The target is a ParE-like toxin domain-containing protein.

Target sequence: MIPAKVQRKAKAILHLYAQKEVQPRKLAGGLGLALEVGYRWRLLSRDKGATWDLVSHERYNKLTRGKKPRTMR

Starting antibody Fv, with heavy chain (HC) and light chain (LC) each numbered sequentially: VH: QVQLVQSGAEVKKPGASVKVSCKASGYTFTSYFINWVRQAPGQGLEWMGWIFPGRGIADYAQKVQGRVTMTADTSTSTAYMDLRSLRSDDTAVYYCARARYSRGSFRMDVWGQGTTVTVSS VL: DIVMTQTPLSLSVTPGQPASISCKSSQSLLYDDTRHLLYWYLQKPGQPPQLLIYEASNRFSGVPDRFSGSGSGTDFTLKISRVEAEDVGIYYCMQQRQDPYTFGQGTKVEIK

Structure prediction before any mutation:
Amino acid sequence: MIPAKVQRKAKAILHLYAQKEVQPRKLAGGLGLALEVGYRWRLLSRDKGATWDLVSHERYNKLTRGKKPRTMR
Amino acid sequence: QVQLVQSGAEVKKPGASVKVSCKASGYTFTSYFINWVRQAPGQGLEWMGWIFPGRGIADYAQKVQGRVTMTADTSTSTAYMDLRSLRSDDTAVYYCARARYSRGSFRMDVWGQGTTVTVSS
Amino acid sequence: DIVMTQTPLSLSVTPGQPASISCKSSQSLLYDDTRHLLYWYLQKPGQPPQLLIYEASNRFSGVPDRFSGSGSGTDFTLKISRVEAEDVGIYYCMQQRQDPYTFGQGTKVEIK
């Protein structure tokens, strides 16, 4: 269950992405792109930014287990 | 120059409403969040919530949830904060602040000059 | 809510001397294993707040290098290596680890 506050913030962040005002993290191994939505949530795209899944940080870690992000840290 | 200019001081009675404006210039209004922060006389700062003008989406601190509405007019690059059912403890200087969202948080880097709202019977 | 506690609440400093302000949070501000969502603002007399430090230790653009932030977990420090007259005002720490975002009660810095 995704809180409404998180969904609203995610929508704003996706707007910024569409305007090229935020840069997503590029995931290692071609696993996709990630955007941060506060501390506990992530937007994950596996199709080069065409579609985005809003997932918990826990689920994000499972989906990216063992892969190191290629984006700057 | 990035600038936020707020509306003038307001004196209100308990139970009334106040609407503070925040006119932005010098940047792309729809590409930044606007946070609202207030400061009671002689007190510290209190975060009230944010609006994202690019989508007209807002969120409010629980303490003011139900009494506040934050809006934006992109044609005039102006954000608004409307606080209803005013109480004496709403007496404060109200600030708008532009915020760049980066890596999970806000950097409130440009602030308006503040709007004094006084609520007294 | 995460409570932010600053000490001291007031600080009187001889010009050119160092100053140190402590900020303690009621919960860890660690984010994403590497960053702490802790911010420092200065409110000079008669002015709105201005950002000094973001994410515990990064100076915001235009902030003199005599300002430095440090700390981790729940304990954070703002240091001014040599206090100048323009540094007078109230310093606030702020957390963004958890909604609602909260500020410390402020530390007033004065020149004696």

All structures and binding effects described here are computed rather than measured.

## Design 1: HC G104H

The starting Fv is the first template. HC G104H replaces a CDR-H3 glycine that only grazes target K9, E36 and G38. The mutation appears to leave predicted affinity where it was, so the template is unchanged. The histidine stays just as marginal to those residues, suggesting that the ring finds room here but nothing useful to do.

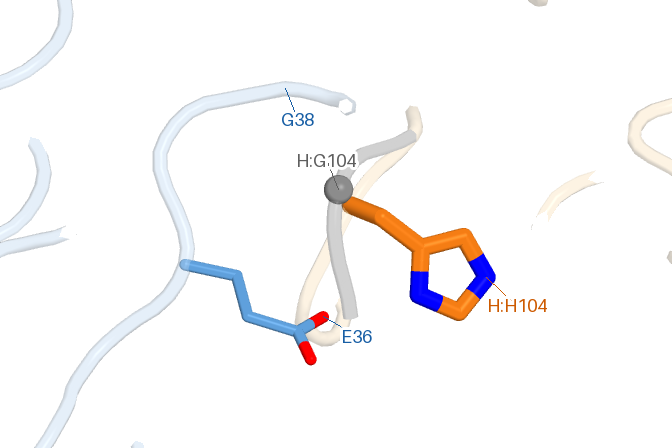
HC G104H near target E36 and G38, with the old side chain in gray, the new one in orange and target residues in blue. Throughout, dashed lines are the polar contacts of just the one model drawn; the discussion ignores those that don't recur across predictions.

## Design 2: HC F106Y

HC F106Y adds a hydroxyl to a CDR-H3 ring that lightly brushes target K9. With this mutation in place, the Fv is predicted to bind much as before, and the template keeps phenylalanine. The tyrosine rests against K9, and LC D33 gains a salt bridge to target K68. HC Y101 reaches target L16 but loses its hydrogen bond to the target G38 backbone, so gains and losses may cancel.

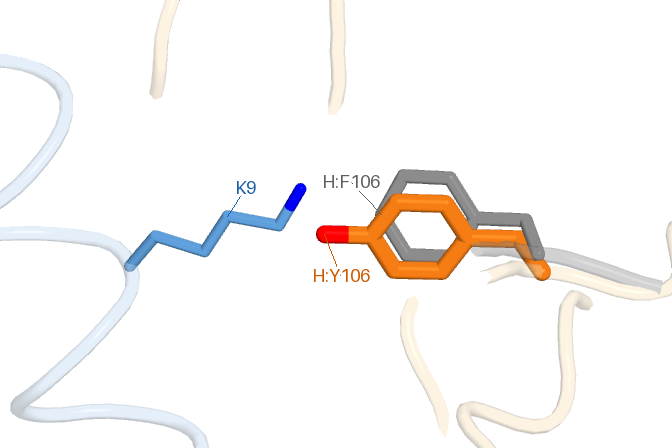
HC F106Y beside target K9.

## Design 3: HC G54A

HC G54A adds a methyl group in CDR-H2, where the glycine scarcely reaches target H15. Applied to the template, it favors predicted binding and is carried forward. The alanine sits against H15, and HC S31 gains a hydrogen bond to target E21. The methyl probably fills a small gap beside the histidine ring, and may also steady the loop.

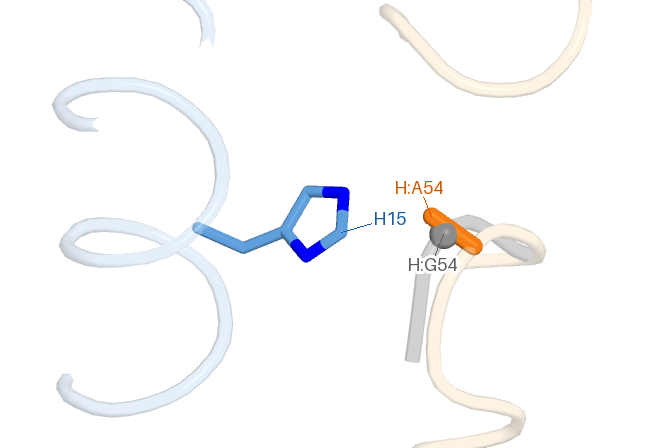
HC G54A beside target H15.

## Design 4: HC W50L

HC W50L shrinks the CDR-H2 tryptophan that lies against target K9. Grafting it onto the template loosens the modelled grip, and it is dropped. Leucine makes no lasting target contact. HC Y101 also leaves K9, while target R8 loses its hydrogen bond to the HC A58 backbone and its salt bridge with HC D59. The broad indole likely supports both the lysine's aliphatic stem and the surrounding contacts.

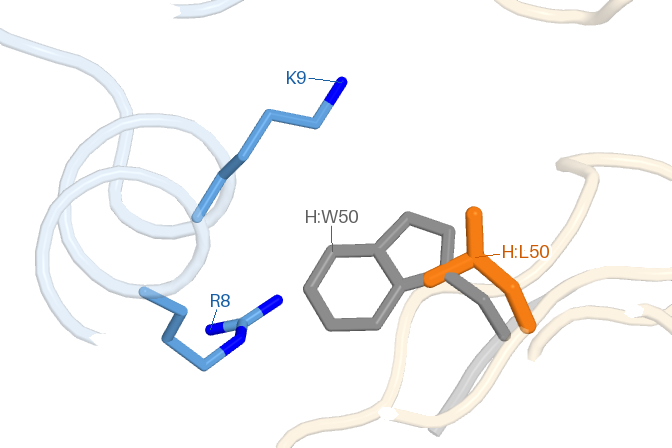
HC W50L with target R8 and K9.

## Design 5: LC Y31F

LC Y31F removes the hydroxyl from a CDR-L1 tyrosine that covers target E36, G38 and Y39 and hydrogen-bonds to the G38 backbone. Predicted affinity comes out higher, and the mutation joins the template. Phenylalanine covers the same patch without the hydrogen bond, and HC I57 loses contact with target K11. These changes do not explain the gain, although the hydroxyl may have cost more to desolvate than its bond returned.

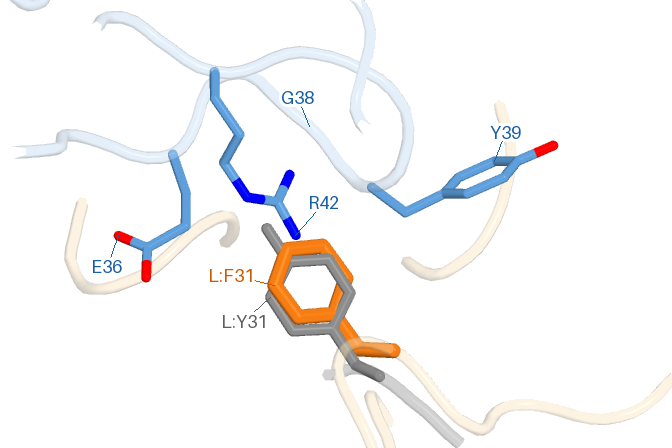
LC Y31F with target E36, G38, Y39 and R42.

## Design 6: LC R35N

LC R35N neutralizes a CDR-L1 arginine that, in this template, only skims target E36. Once the mutation is made, the Fv is expected to bind as before, so it is not kept. Asparagine has no stable partner on the target, and LC F31 slips off target G38. The positive charge seems to contribute little here.

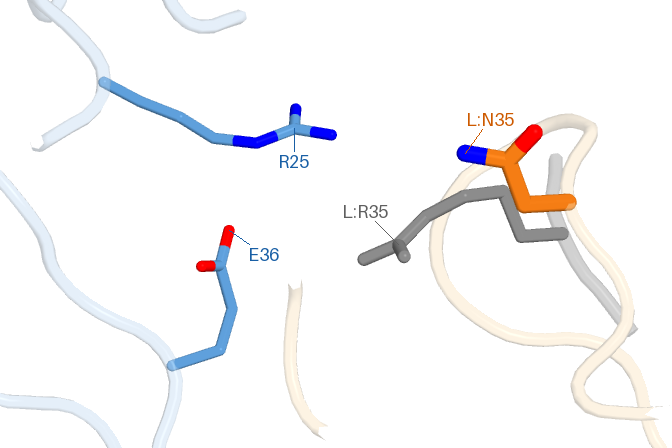
LC R35N with target R25 and E36.

## Design 7: LC R97L

LC R97L replaces a CDR-L3 arginine that lies against target Y39 and hydrogen-bonds to it, close to the like charge of target R40. On the template, it strongly disfavors predicted binding and is rejected. The complex can no longer be modelled reliably, so the leucine's contacts are unknown. Arginine's reach and polar tip may help position the Fv on the Y39 loop, outweighing any repulsion.

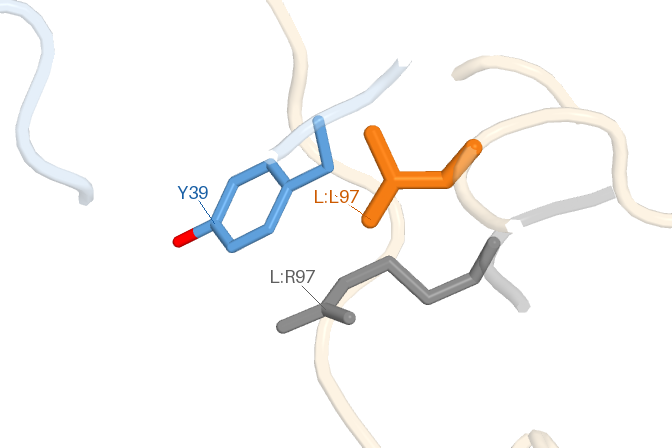
LC R97L with target Y39.

## Design 8: LC F31A

LC F31A removes the CDR-L1 ring that covers target E36, G38 and Y39. Introducing it leaves the computed grip about the same, and the template retains phenylalanine. Alanine loses steady contact with the patch, while LC D32 meets target H57 and LC D33 approaches the like-charged target E36. The ring appears dispensable, perhaps because the loop readjusts. This fits the idea that design 5 benefits from losing the hydroxyl.

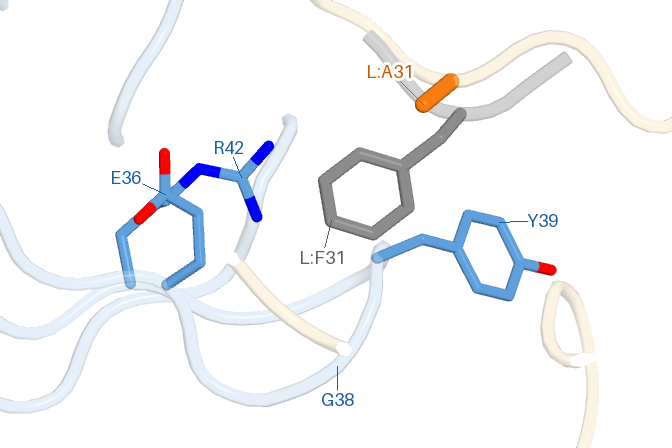
LC F31A with target E36, G38, Y39 and R42.

## Design 9: HC S31H

HC S31H enlarges a CDR-H1 serine that touches target E21 and hydrogen-bonds to it. It would seem to leave predicted affinity unchanged, and serine stays. Histidine reproduces both interactions, and HC F33 gains contact with target L16. Either hydrogen-bond donor apparently satisfies the glutamate, with no clear reward for extra size.

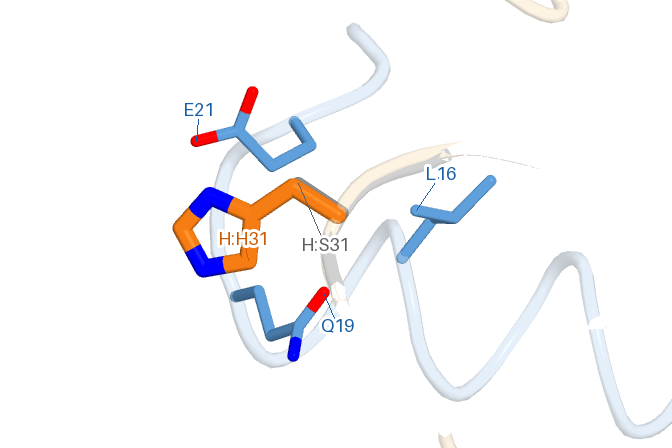
HC S31H with target L16, Q19 and E21.

## Design 10: HC F106Y and LC D99E

HC F106Y in CDR-H3 is now paired with LC D99E in CDR-L3. In the template, the phenylalanine lies against target K9 and the aspartate forms a salt bridge with target K5. With both mutations, the Fv is predicted to bind far more tightly, and this design becomes the template.

HC Y106 stays on K9, and the longer LC E99 bridges to K9 instead of K5. HC Y101 shifts from K9 to target L16 and V22, giving up its bond to the target G38 backbone, and the HC A58 backbone releases target R8. Better charge pairing at K9 and added hydrophobic contact plausibly account for the gain. HC F106Y alone is neutral in design 2, but that template differs and LC D99E is not tested alone, so the credit belongs to the pair.

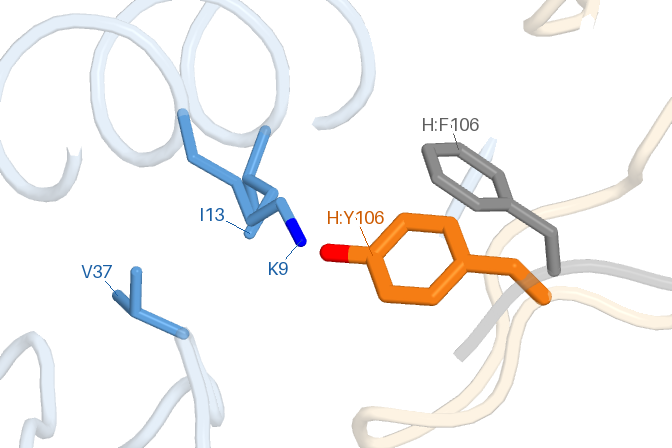
HC F106Y with target K9, I13 and V37.

## Design 11: HC I57Y and HC Y106L

HC I57Y enlarges a CDR-H2 residue touching target R8 and K11, while HC Y106L removes the CDR-H3 ring on target K9. Applied together, they disfavor modelled binding, and neither is kept. HC Y57 retains the isoleucine's contacts and adds target A12, and the HC A58 backbone regains R8, but HC L106 has no steady hold on the target. Losing the ring on K9 is a likely cause, though the two effects cannot be separated.

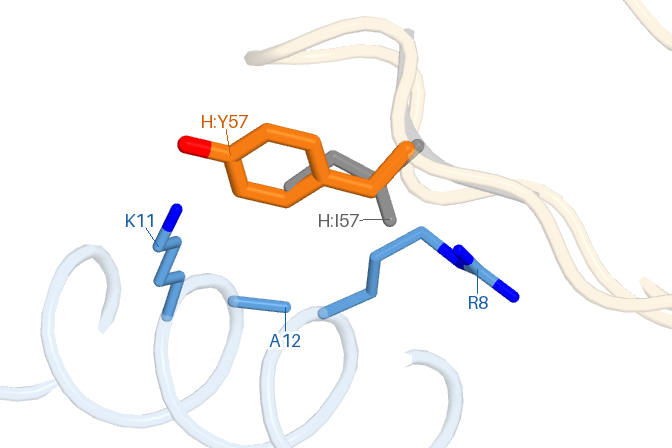
HC I57Y with target R8, K11 and A12.

## Design 12: LC T34N

LC T34N changes a CDR-L1 threonine that has no persistent target contact. Grafted onto the template, it leaves the predicted grip unchanged and is not retained. Asparagine likewise finds no partner. Nearby LC D32 gains salt bridges with target R25 and R42 but also nears the like-charged target E36, which may offset them.

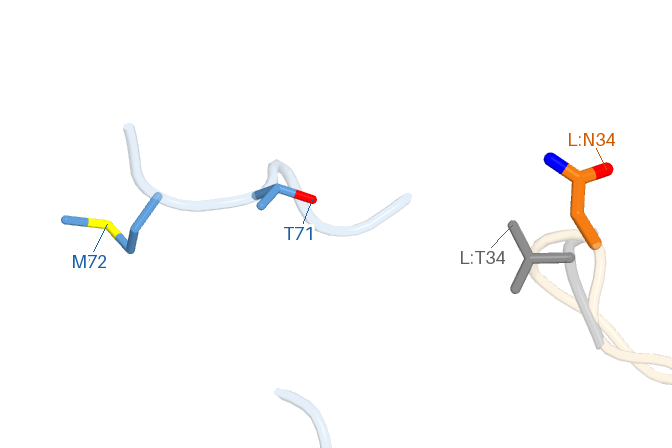
LC T34N with target T71 and M72.

## Design 13: HC G104K

HC G104K puts a long, positive side chain on the CDR-H3 glycine, which now grazes only target E36. Predicted affinity is far lower, and glycine stays. Despite its complementary charge, lysine settles on neither E36 nor any other target residue. HC Y106 loses target K9, although LC R35 gains a salt bridge to E36. Accommodating the lysine may disturb the seating of CDR-H3.

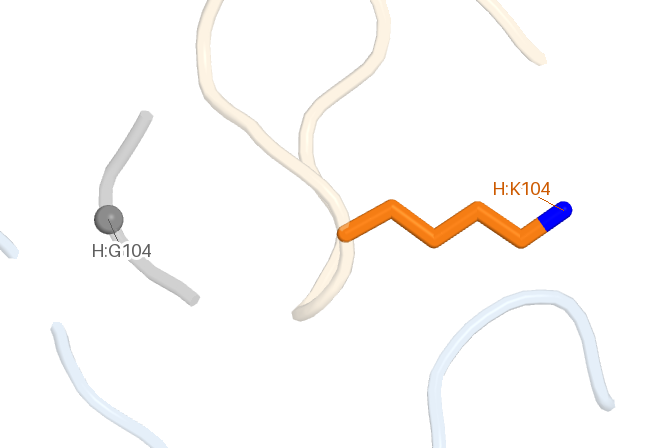
HC G104K, with the template laid onto the new pose and no target residue close enough to be drawn.

## Design 14: HC R103Y

HC R103Y replaces a CDR-H3 arginine lying near the like charge of target R25. With tyrosine there, the Fv is predicted to bind far more loosely, and the template stands. The ring rests against R25, but LC R35 now approaches that charge, and HC Y101 loses target L16. Removing an apparent repulsion may therefore unsettle the neighboring residues, though these shifts hardly explain so large a loss.

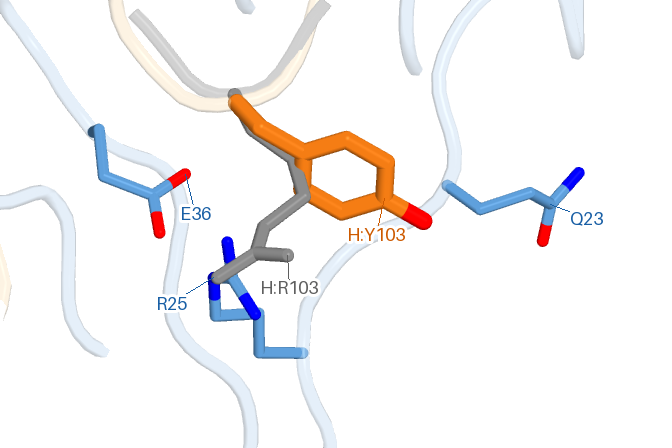
HC R103Y with target Q23, R25 and E36.

## Design 15: HC R55A

HC R55A truncates a CDR-H2 arginine that leans on target H15. Applied to the template, it is computed to be binding-neutral and is not carried forward. Alanine still touches H15, although HC A54 no longer does. The HC T30 backbone bonds to target Q19, HC I57 reaches target A12, and LC Q98 meets target Y39. The arginine's charged tip seems unnecessary, or these small adjustments compensate for it.

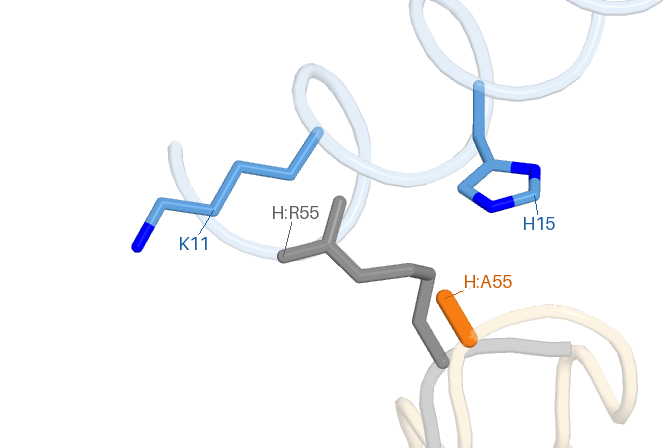
HC R55A with target K11 and H15.

## Design 16: HC G104L

HC G104L gives the CDR-H3 glycine near target E36 a branched, nonpolar side chain. Grafting it onto the template greatly loosens the predicted grip, and it is discarded. Leucine presses against E36, but HC Y101 loses target L16 and V22, and HC Y106 loses target K9. As with lysine, the loop appears displaced. Histidine is tolerated in design 1, so the restriction may depend on side-chain shape or on the arrangement reached in design 10.

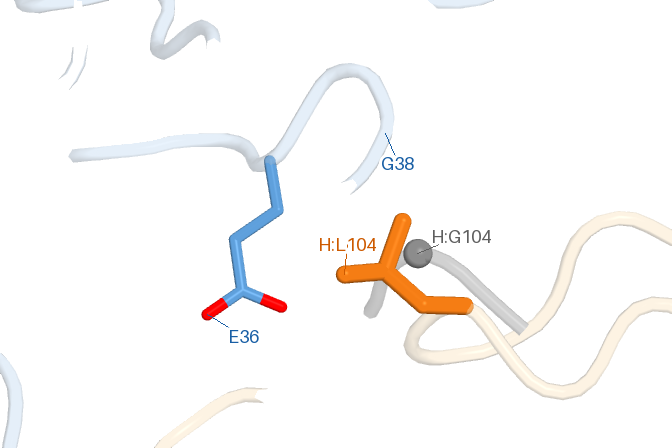
HC G104L with target E36 and G38.

## Design 17: HC R103K

HC R103K preserves the positive charge of the CDR-H3 arginine near target R25. It leaves computed affinity far lower, so arginine remains. Lysine only brushes target E36, and HC Y101 loses target V22. Since tyrosine also fares poorly, the guanidinium group may help shape the loop, a role that the target contacts do not reveal.

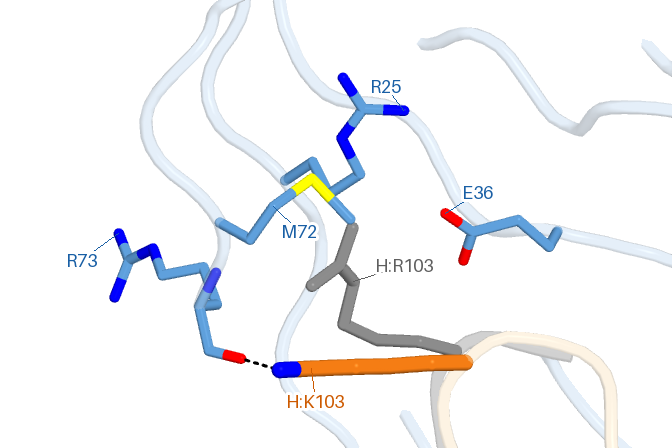
HC R103K with target R25, E36, M72 and R73.

## Design 18: HC D59Q

HC D59Q neutralizes a CDR-H2 aspartate that touches target K5 and forms a salt bridge with target R8. Once glutamine is in place, the Fv is expected to bind far more loosely, and the mutation is dropped. Glutamine keeps the K5 contact and hydrogen-bonds to R8, but the salt bridge is gone. This basic stretch of helix apparently needs a negative partner.

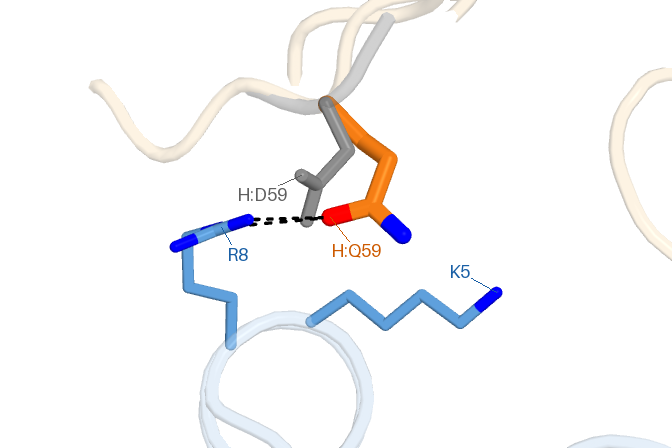
HC D59Q with target K5 and R8.

## The final design and what the target favors

The best of the series is design 10, which carries HC G54A, HC F106Y, LC Y31F and LC D99E. It is predicted to bind far better than the starting Fv, and its interface is modelled with confidence.

Final sequence: VH: QVQLVQSGAEVKKPGASVKVSCKASGYTFTSYFINWVRQAPGQGLEWMGWIFPARGIADYAQKVQGRVTMTADTSTSTAYMDLRSLRSDDTAVYYCARARYSRGSYRMDVWGQGTTVTVSS VL: DIVMTQTPLSLSVTPGQPASISCKSSQSLLFDDTRHLLYWYLQKPGQPPQLLIYEASNRFSGVPDRFSGSGSGTDFTLKISRVEAEDVGIYYCMQQRQEPYTFGQGTKVEIK

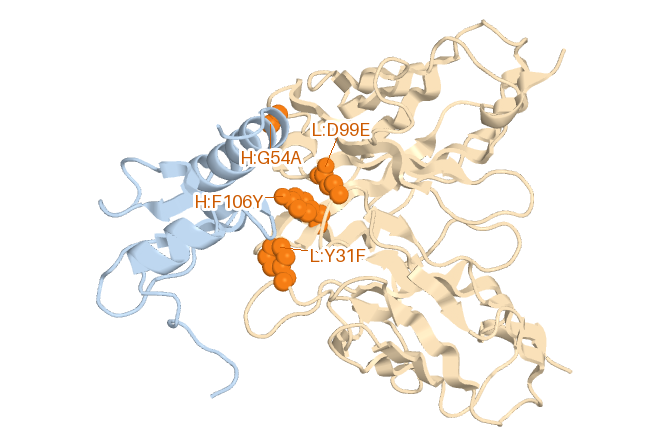
The whole final complex, with the target in pale blue, the Fv in pale orange and side chains that differ from the start as orange spheres.

The predictions favor acidic and aromatic side chains along the target's helical surface from K5 to L16. Carboxylates at HC 59 and LC 99 pair with target R8 and K9, respectively. The rings of HC W50 and HC Y106 lie against K9, and LC Y101 hydrogen-bonds to it. Farther along, HC F33, F52 and Y101 together cover target A12, I13, H15, L16 and the loop residue V22, though these binder positions are not varied. Beside target H15, alanine is preferred to glycine at HC 54.

Around target R25 and E36 to Y39, the predictions favor arginine at both LC 97 and HC 103, glycine at HC 104, and a nonpolar residue rather than tyrosine at LC 31. HC 31, HC 55, LC 34 and LC 35 tolerate the mutations tried, without clear benefit. The changes to avoid, on these predictions, are neutralizing HC D59, trading the rings around target K9 for leucine, placing lysine or leucine at HC 104, and replacing either favored arginine merely because a like charge lies nearby.